# Side-chain replacements in a minibinder against a Streptomyces mobilization protein

The surface covered by the binder was a long, mostly helical face of a mobilization protein from Streptomyces, lined with leucines and other nonpolar residues and flanked by arginines. The binder was a 94-residue minibinder. None of the designs was made or assayed, and all structures and binding effects described here were computed.

Target sequence, which may be one domain of the protein: MKNVQPTIRRFSGNKRTVRIGPLRFTDDEHAGLQEAAIEHGYKGESGFAADVVLAFIAGRFTANLPLSEDRRRTHMFRAQVLRQLNRIGVNVNQIARALNSDLTPPDIRHRLDELHHLLELIAEALRQPADPGEDLAA

Starting binder: MNLKYFLLFLKKFDDDDDDDDDDDDDDDADKIILKKFFKRIKRLENLRIRVYKKLPKDGSDKKENKEIKETFDQLLDMLKENMKTFIKWVKKKK

In the starting model, the binder's second helix ran along the target from Arg78 to Asp102, while its third helix lay against Pro105 through Pro129 and reached across to Thr74, Phe77 and Arg78. Each round altered the working design, meaning the best so far, and was compared with it. All replacements were in the binder.

## Round 1: Tyr5Pro and Leu7Lys

Binding with Tyr5Pro and Leu7Lys was predicted to hold. Both positions lay in the first helix and had no stable contact with the target before or after. The pose shifted, but even proline, which usually disrupts a helix, was tolerated here. The starting binder remained the working design.

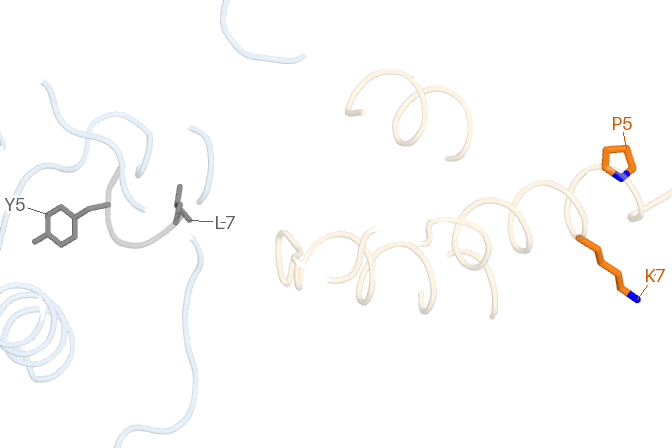
Tyr5Pro and Leu7Lys, with no target residue close enough to draw; in the close-ups, old side chains are gray, new ones orange and target residues blue. Throughout, dashed lines are the polar contacts of just the one model drawn; the text counts only contacts that most of the models share.

## Round 2: Leu47Asn

The computed verdict on Leu47Asn was greatly reduced binding. Leu47, in the second helix, had rested against the target's Val92, Ile95 and Ala96, and the variant could not be placed reliably on the target. In this background, the nonpolar contact may have been needed to settle the helix. The replacement was discarded.

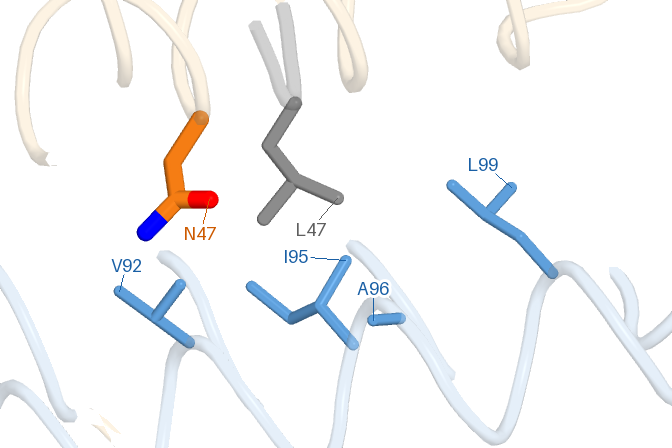
Leu47Asn laid onto the earlier pose, with target Val92, Ile95, Ala96 and Leu99.

## Round 3: Tyr5Asp and Asp30Leu

In a word, the prediction for Tyr5Asp with Asp30Leu was worse, and by a wide margin. Position 5 again made no lasting contact. Asp30, in the second helix, had formed a salt bridge with the target's Arg78, which leucine could not do. The pose shifted, and the binder's Phe86 and Trp89 lost their packing against Phe77 and Arg78, respectively. The missing salt bridge was the likelier cause, although it was not isolated. Neither replacement was kept.

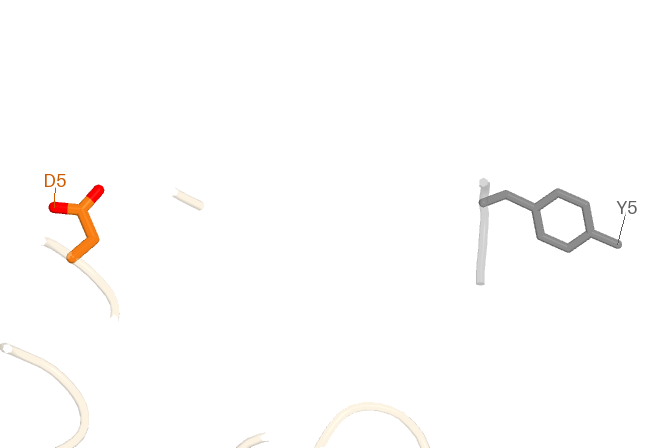
Tyr5Asp, with no target residue near enough to draw.

## Round 4: Leu10Ala

Leu10Ala was evaluated for its predicted effect on binding, and the call was neutral. Neither side chain at this first-helix position engaged the target consistently, so shortening it removed no interface packing, although the pose shifted. Leu10 was retained.

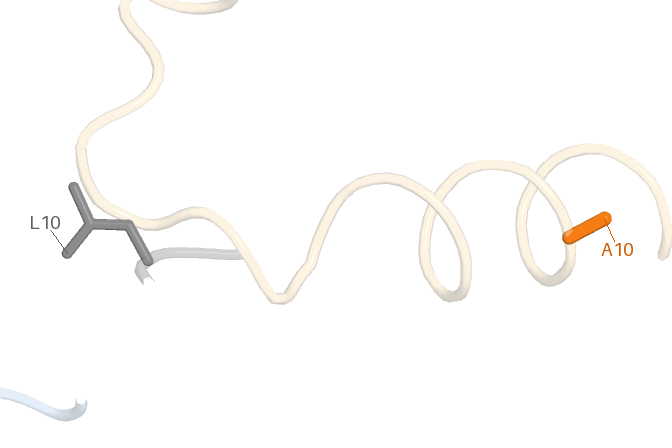
Leu10Ala, with no target residue within drawing range.

## Round 5: Leu75Ser

Leu75Ser was expected to weaken binding. From the third helix, Leu75 had nestled among the target's Leu112, Leu115, His116 and Leu119, whereas serine reached only Leu115. The pose shifted, bringing the binder's Leu44 against Val92 and Leu115 and its Ile68 against Arg109, while its Arg40 lost packing with Leu85. These gains apparently could not compensate for a small polar residue in a largely hydrophobic site, and Leu75 stayed.

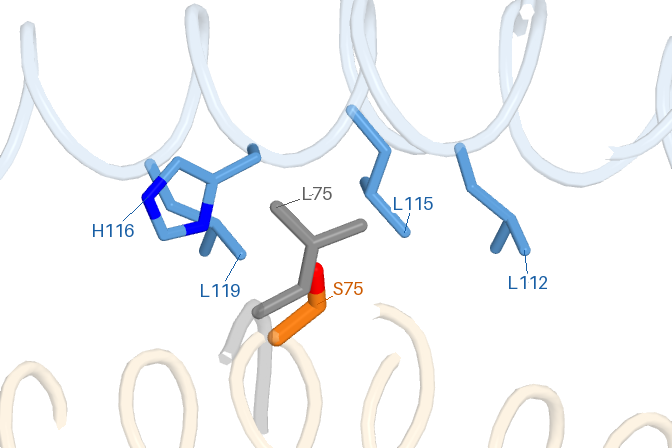
Leu75Ser beside target Leu112, Leu115, His116 and Leu119.

## Round 6: Arg43Gln and Phe86Tyr

With Arg43Gln and Phe86Tyr, predicted affinity for the target improved. Arg43, in the second helix, had lain against the target's Val92 and hydrogen-bonded to Asn93; glutamine only grazed these residues and Gly89. In the third helix, Tyr86 preserved the aromatic packing of Phe86 against the target's Phe77 and Leu126. The pose shifted, and the binder's Ile68 gained contact with Ile108.

These contacts did not clearly explain the improvement, and neither replacement could be credited alone. The pair was carried forward as the new working design.

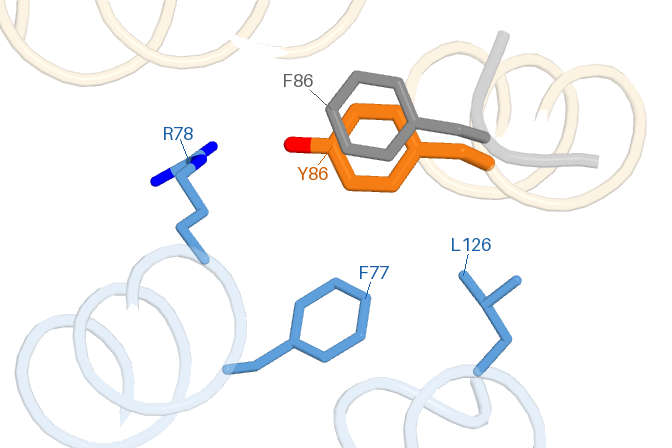
Phe86Tyr beside target Phe77, Arg78 and Leu126.

## Round 7: Leu47Ala and Tyr86His

Binding with Leu47Ala and Tyr86His was predicted to worsen sharply. The binder adopted a different pose. Ala47 merely brushed the target's Ile122, having left Val92, Ile95 and Ala96, and His86 brushed Leu99, having left Phe77 and Leu126. Shrinking side chains at two widely separated sites plausibly loosened the original arrangement, but their shares could not be separated. Both replacements were dropped.

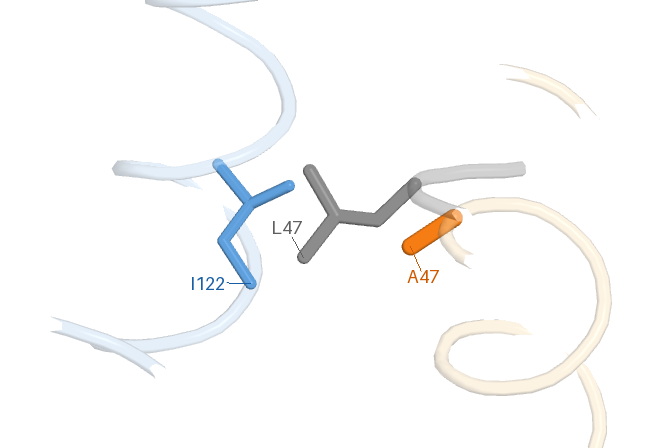
Leu47Ala with target Ile122.

## Round 8: Arg50Gln

The modelled verdict on Arg50Gln was essentially unchanged binding. Arg50, in the second helix, had hydrogen-bonded to the backbone of the target's Ala96 and leaned on Leu99. The shorter glutamine kept only a faint contact with Leu99, which suggested that the arginine's interactions contributed little. The working design stood.

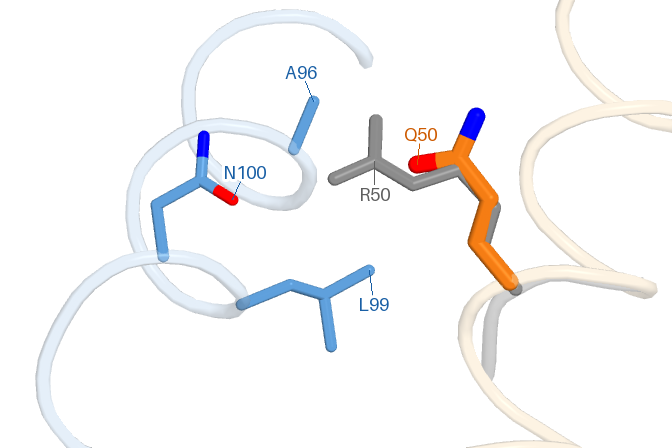
Arg50Gln near target Ala96, Leu99 and Asn100.

## Round 9: Arg40Glu

The prediction for Arg40Glu was best summed up as neutral. Arg40, also in the second helix, had hydrogen-bonded to the backbone of the target's Leu85 and packed against Leu85, Ile88 and Gly89. Glutamate retained only Ile88. The binder's Lys36 gained packing with Asn86, while its Ile68 lost Pro105 and Ile108. Charge reversal may have been tolerated because Arg40 had no charged partner on the target. It was not adopted.

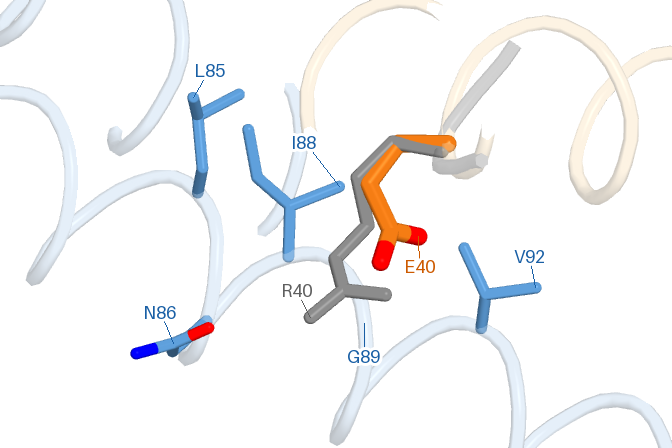
Arg40Glu beside target Leu85, Asn86, Ile88, Gly89 and Val92.

## Round 10: Asp19Tyr

When Asp19Tyr was evaluated, the computed effect on binding was neutral. The position lay in the acidic loop before the second helix. Neither aspartate nor tyrosine made persistent contact with the target, so the added ring had no evident partner. Asp19 remained.

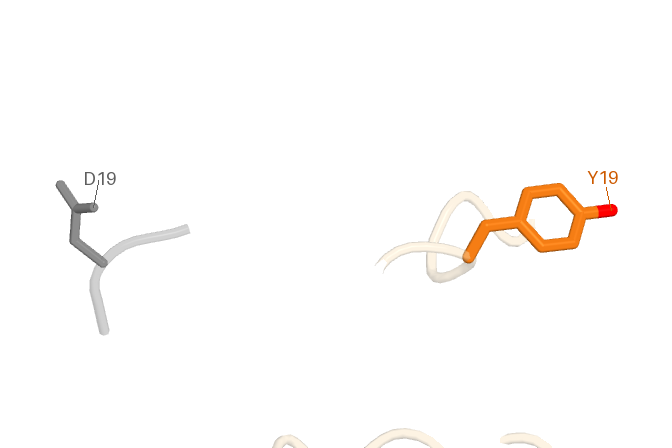
Asp19Tyr, with no target residue close enough to show.

## Round 11: Lys54Glu and Leu79Phe

Lys54Glu with Leu79Phe was expected to weaken binding severely. Lys54, in the second helix, had contacted the target's Leu99 and hydrogen-bonded to its backbone, while Leu79, in the third, had sat against Leu119. No dependable pose emerged for the variant. Glutamate could not donate that hydrogen bond and might have been repelled by the target's nearby Asp102, and phenylalanine might have crowded Leu119. Either could have been responsible, and both were rejected.

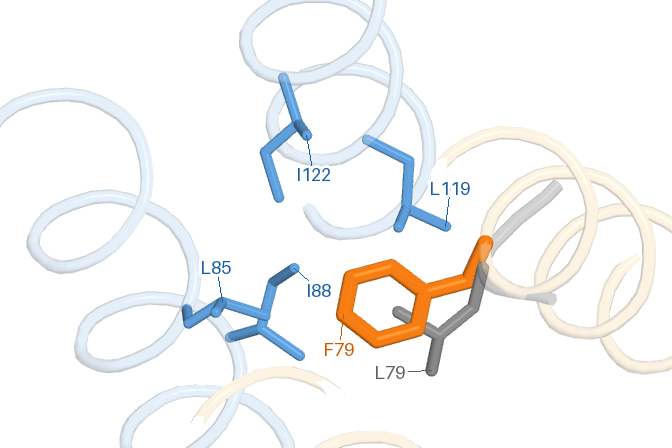
Leu79Phe laid onto the earlier pose, with target Leu85, Ile88, Leu119 and Ile122.

## Round 12: Leu47Asn

With Leu47Asn, now made alongside Gln43 and Tyr86, predicted affinity improved. Asparagine gave up leucine's packing against the target's Val92 and Ala96, but kept Ile95 and formed a hydrogen bond to the Val92 backbone. The binder's Gln43 settled against Val92, while its Ile68 lost contact with Ile108.

The same replacement had fared far worse in round 2, so its effect appeared to depend on the background. Gln43, one helical turn away, may have let the asparagine find its backbone partner, although a role for Tyr86 could not be excluded. This variant became the working design.

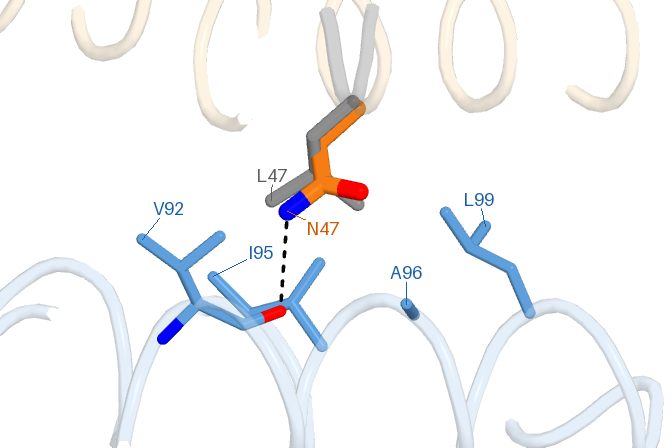
Leu47Asn beside target Val92, Ile95, Ala96 and Leu99.

## Round 13: Phe6Leu and Asp18Val

Binding with Phe6Leu and Asp18Val was predicted to stay about level. Position 6, in the first helix, had no regular partner on the target in either form. Asp18, in the acidic loop, had skimmed the target's Pro22 and Arg24, and valine lost these marginal contacts at no apparent cost. Neither replacement was carried forward.

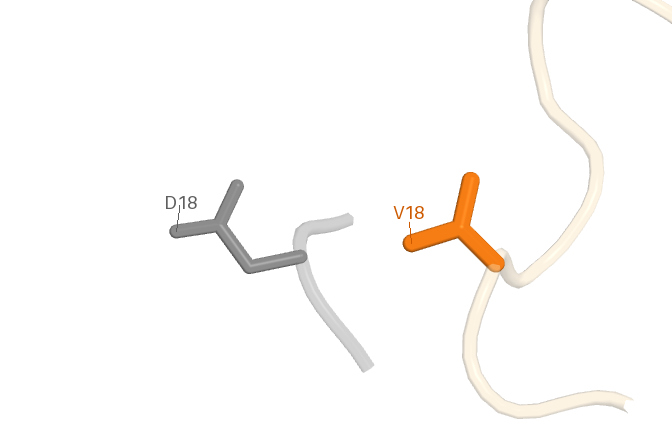
Asp18Val, with no target residue near enough to appear.

## Round 14: Ala29Ile and Asn82Tyr

The computed verdict on Ala29Ile with Asn82Tyr was reduced binding. In the second helix, Ile29 packed against the target's Arg78, which alanine had scarcely reached, but the pose shifted and the binder's Asp26 lost its packing there. In the third helix, Asn82 had hydrogen-bonded to the backbone of the target's Leu119 while touching Ile122, Ala123 and Leu126. Tyrosine lay against all these residues but lacked the bond. The pair was set aside.

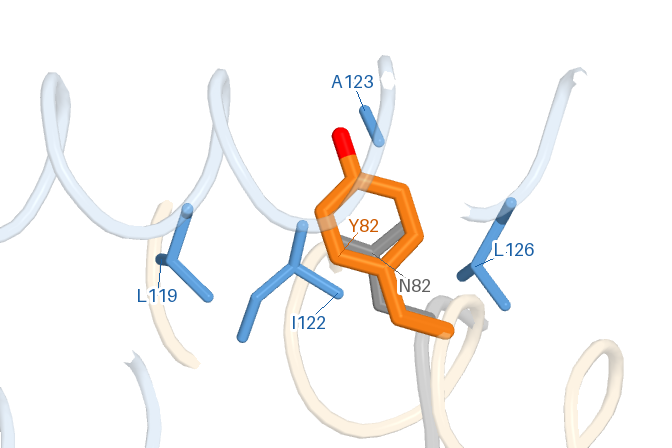
Asn82Tyr beside target Leu119, Ile122, Ala123 and Leu126.

## Round 15: Asn82Tyr

For Asn82Tyr alone, the one-word prediction was worse. Tyrosine again covered the target's Leu119, Ile122, Ala123 and Leu126 without the backbone hydrogen bond. This replacement was therefore enough to incur a penalty without Ala29Ile. A compact amide seemed to suit the site better than a bulky ring, despite the nonpolar surroundings, and Asn82 was kept.

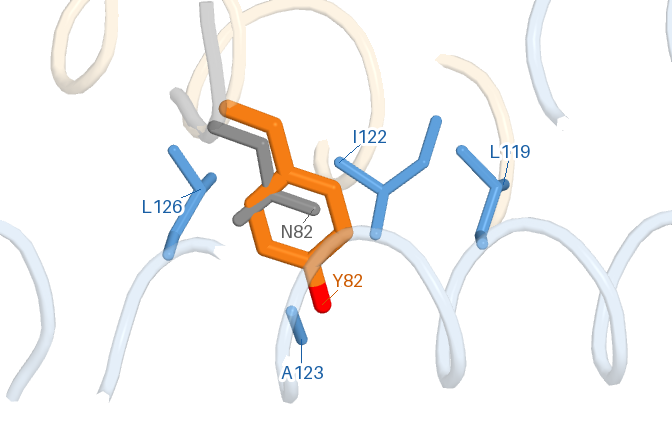
Asn82Tyr on its own, with target Leu119, Ile122, Ala123 and Leu126.

## Round 16: Thr71Asp and Asn82Tyr

Thr71Asp with Asn82Tyr was evaluated, and the predicted effect on binding was unfavorable. The binder took a different pose, in which Tyr82 met the target's Gln80 and Gln84. Thr71, in the third helix, had rested on the target's Leu112, whereas Asp71 only glanced off Asn91. A charge beside leucine may have encouraged the move, but Asn82Tyr was already unfavorable by itself, leaving the cost of aspartate uncertain. Neither was retained.

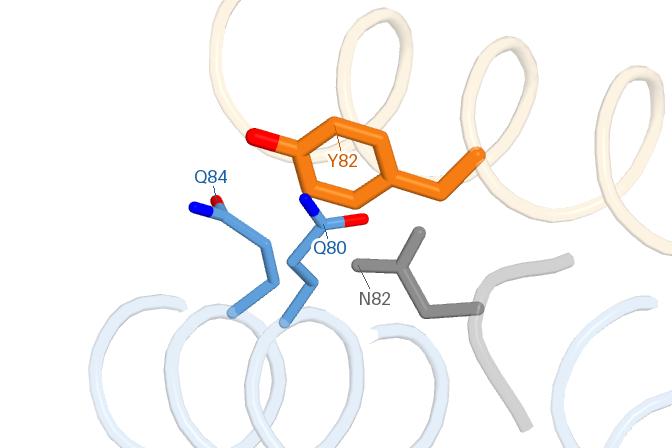
Asn82Tyr with target Gln80 and Gln84.

## Round 17: Ser60Tyr

Ser60Tyr was expected to leave binding much as it was. Ser60, in the loop between the second and third helices, had no sustained contact with the target. Tyrosine reached the target's Pro105, but this packing at the rim of the interface apparently added little. Serine stayed.

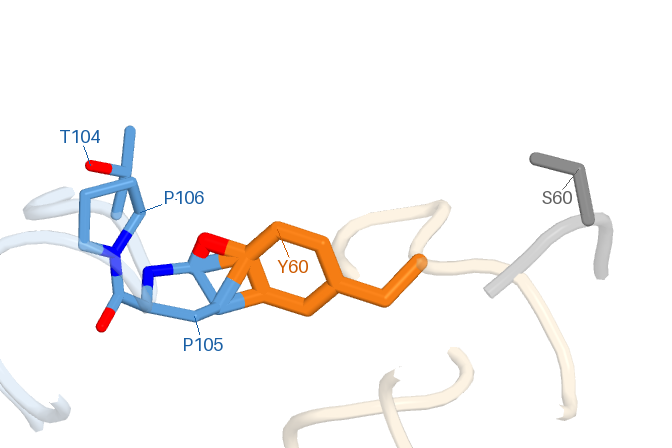
Ser60Tyr near target Thr104, Pro105 and Pro106.

## Round 18: Arg50Gln

With Arg50Gln, now in the Asn47 background, predicted affinity was maintained. Here Arg50 had hydrogen-bonded to the target's Asn100 and lain against Leu99, which glutamine again touched only lightly. As in round 8, the arginine's hydrogen bond seemed dispensable. The working design was unchanged.

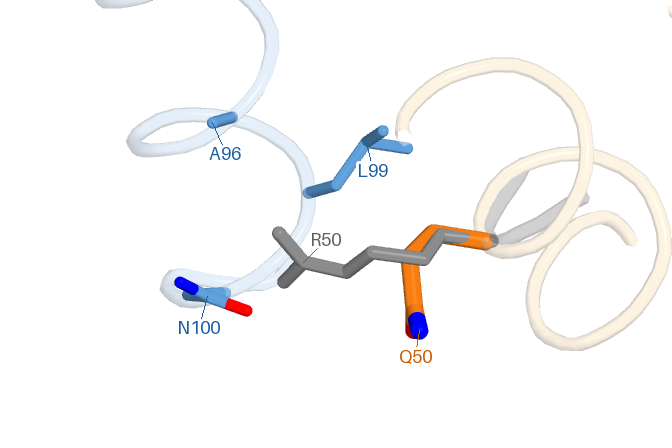
Arg50Gln beside target Ala96, Leu99 and Asn100.

## The final design

The best design overall came from round 12 and carried Arg43Gln, Leu47Asn and Phe86Tyr. It was predicted to bind better than the starting binder, and its interface was modelled with confidence.

Final binder: MNLKYFLLFLKKFDDDDDDDDDDDDDDDADKIILKKFFKRIKQLENNRIRVYKKLPKDGSDKKENKEIKETFDQLLDMLKENMKTYIKWVKKKK

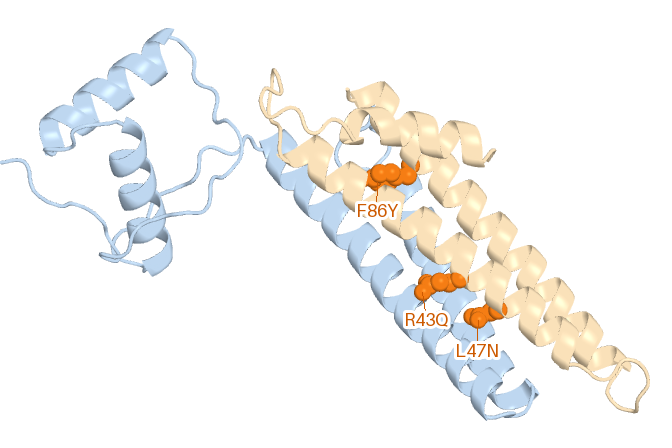
The whole final complex, with the target in pale blue, the binder in pale orange and the side chains that differ from the start as orange spheres.

## What the target wants from a binder

The predictions favored two helices laid along the target's nonpolar face. On the binder's third helix, they favored a substantial hydrophobic side chain at position 75, where leucine met the target's Leu112, Leu115, His116 and Leu119, and asparagine at 82, bonded to the Leu119 backbone. Phenylalanine or tyrosine at 86 covered the target's Phe77 and Leu126. The binder's Ile33, Phe37 and Trp89 added packing in the model but were never varied.

On the second helix, the predictions favored asparagine at 47, bonded to the backbone of the target's Val92, but only in the design carrying Gln43 and Tyr86; in the starting background, leucine was strongly preferred. The binder's Asp25, Asp26 and Asp30 formed salt bridges with the target's Arg71 or Arg78, which argued for keeping that region acidic.

The clearest replacements to avoid were serine at 75 and tyrosine at 82. Asp30Leu, Leu47Ala, Tyr86His, Lys54Glu and Leu79Phe also warranted caution, although each appeared only in a strongly unfavorable pair. Glutamate at 40, glutamine at 50 and the loop replacements made little predicted difference, as did first-helix replacements when the interface residues were left intact.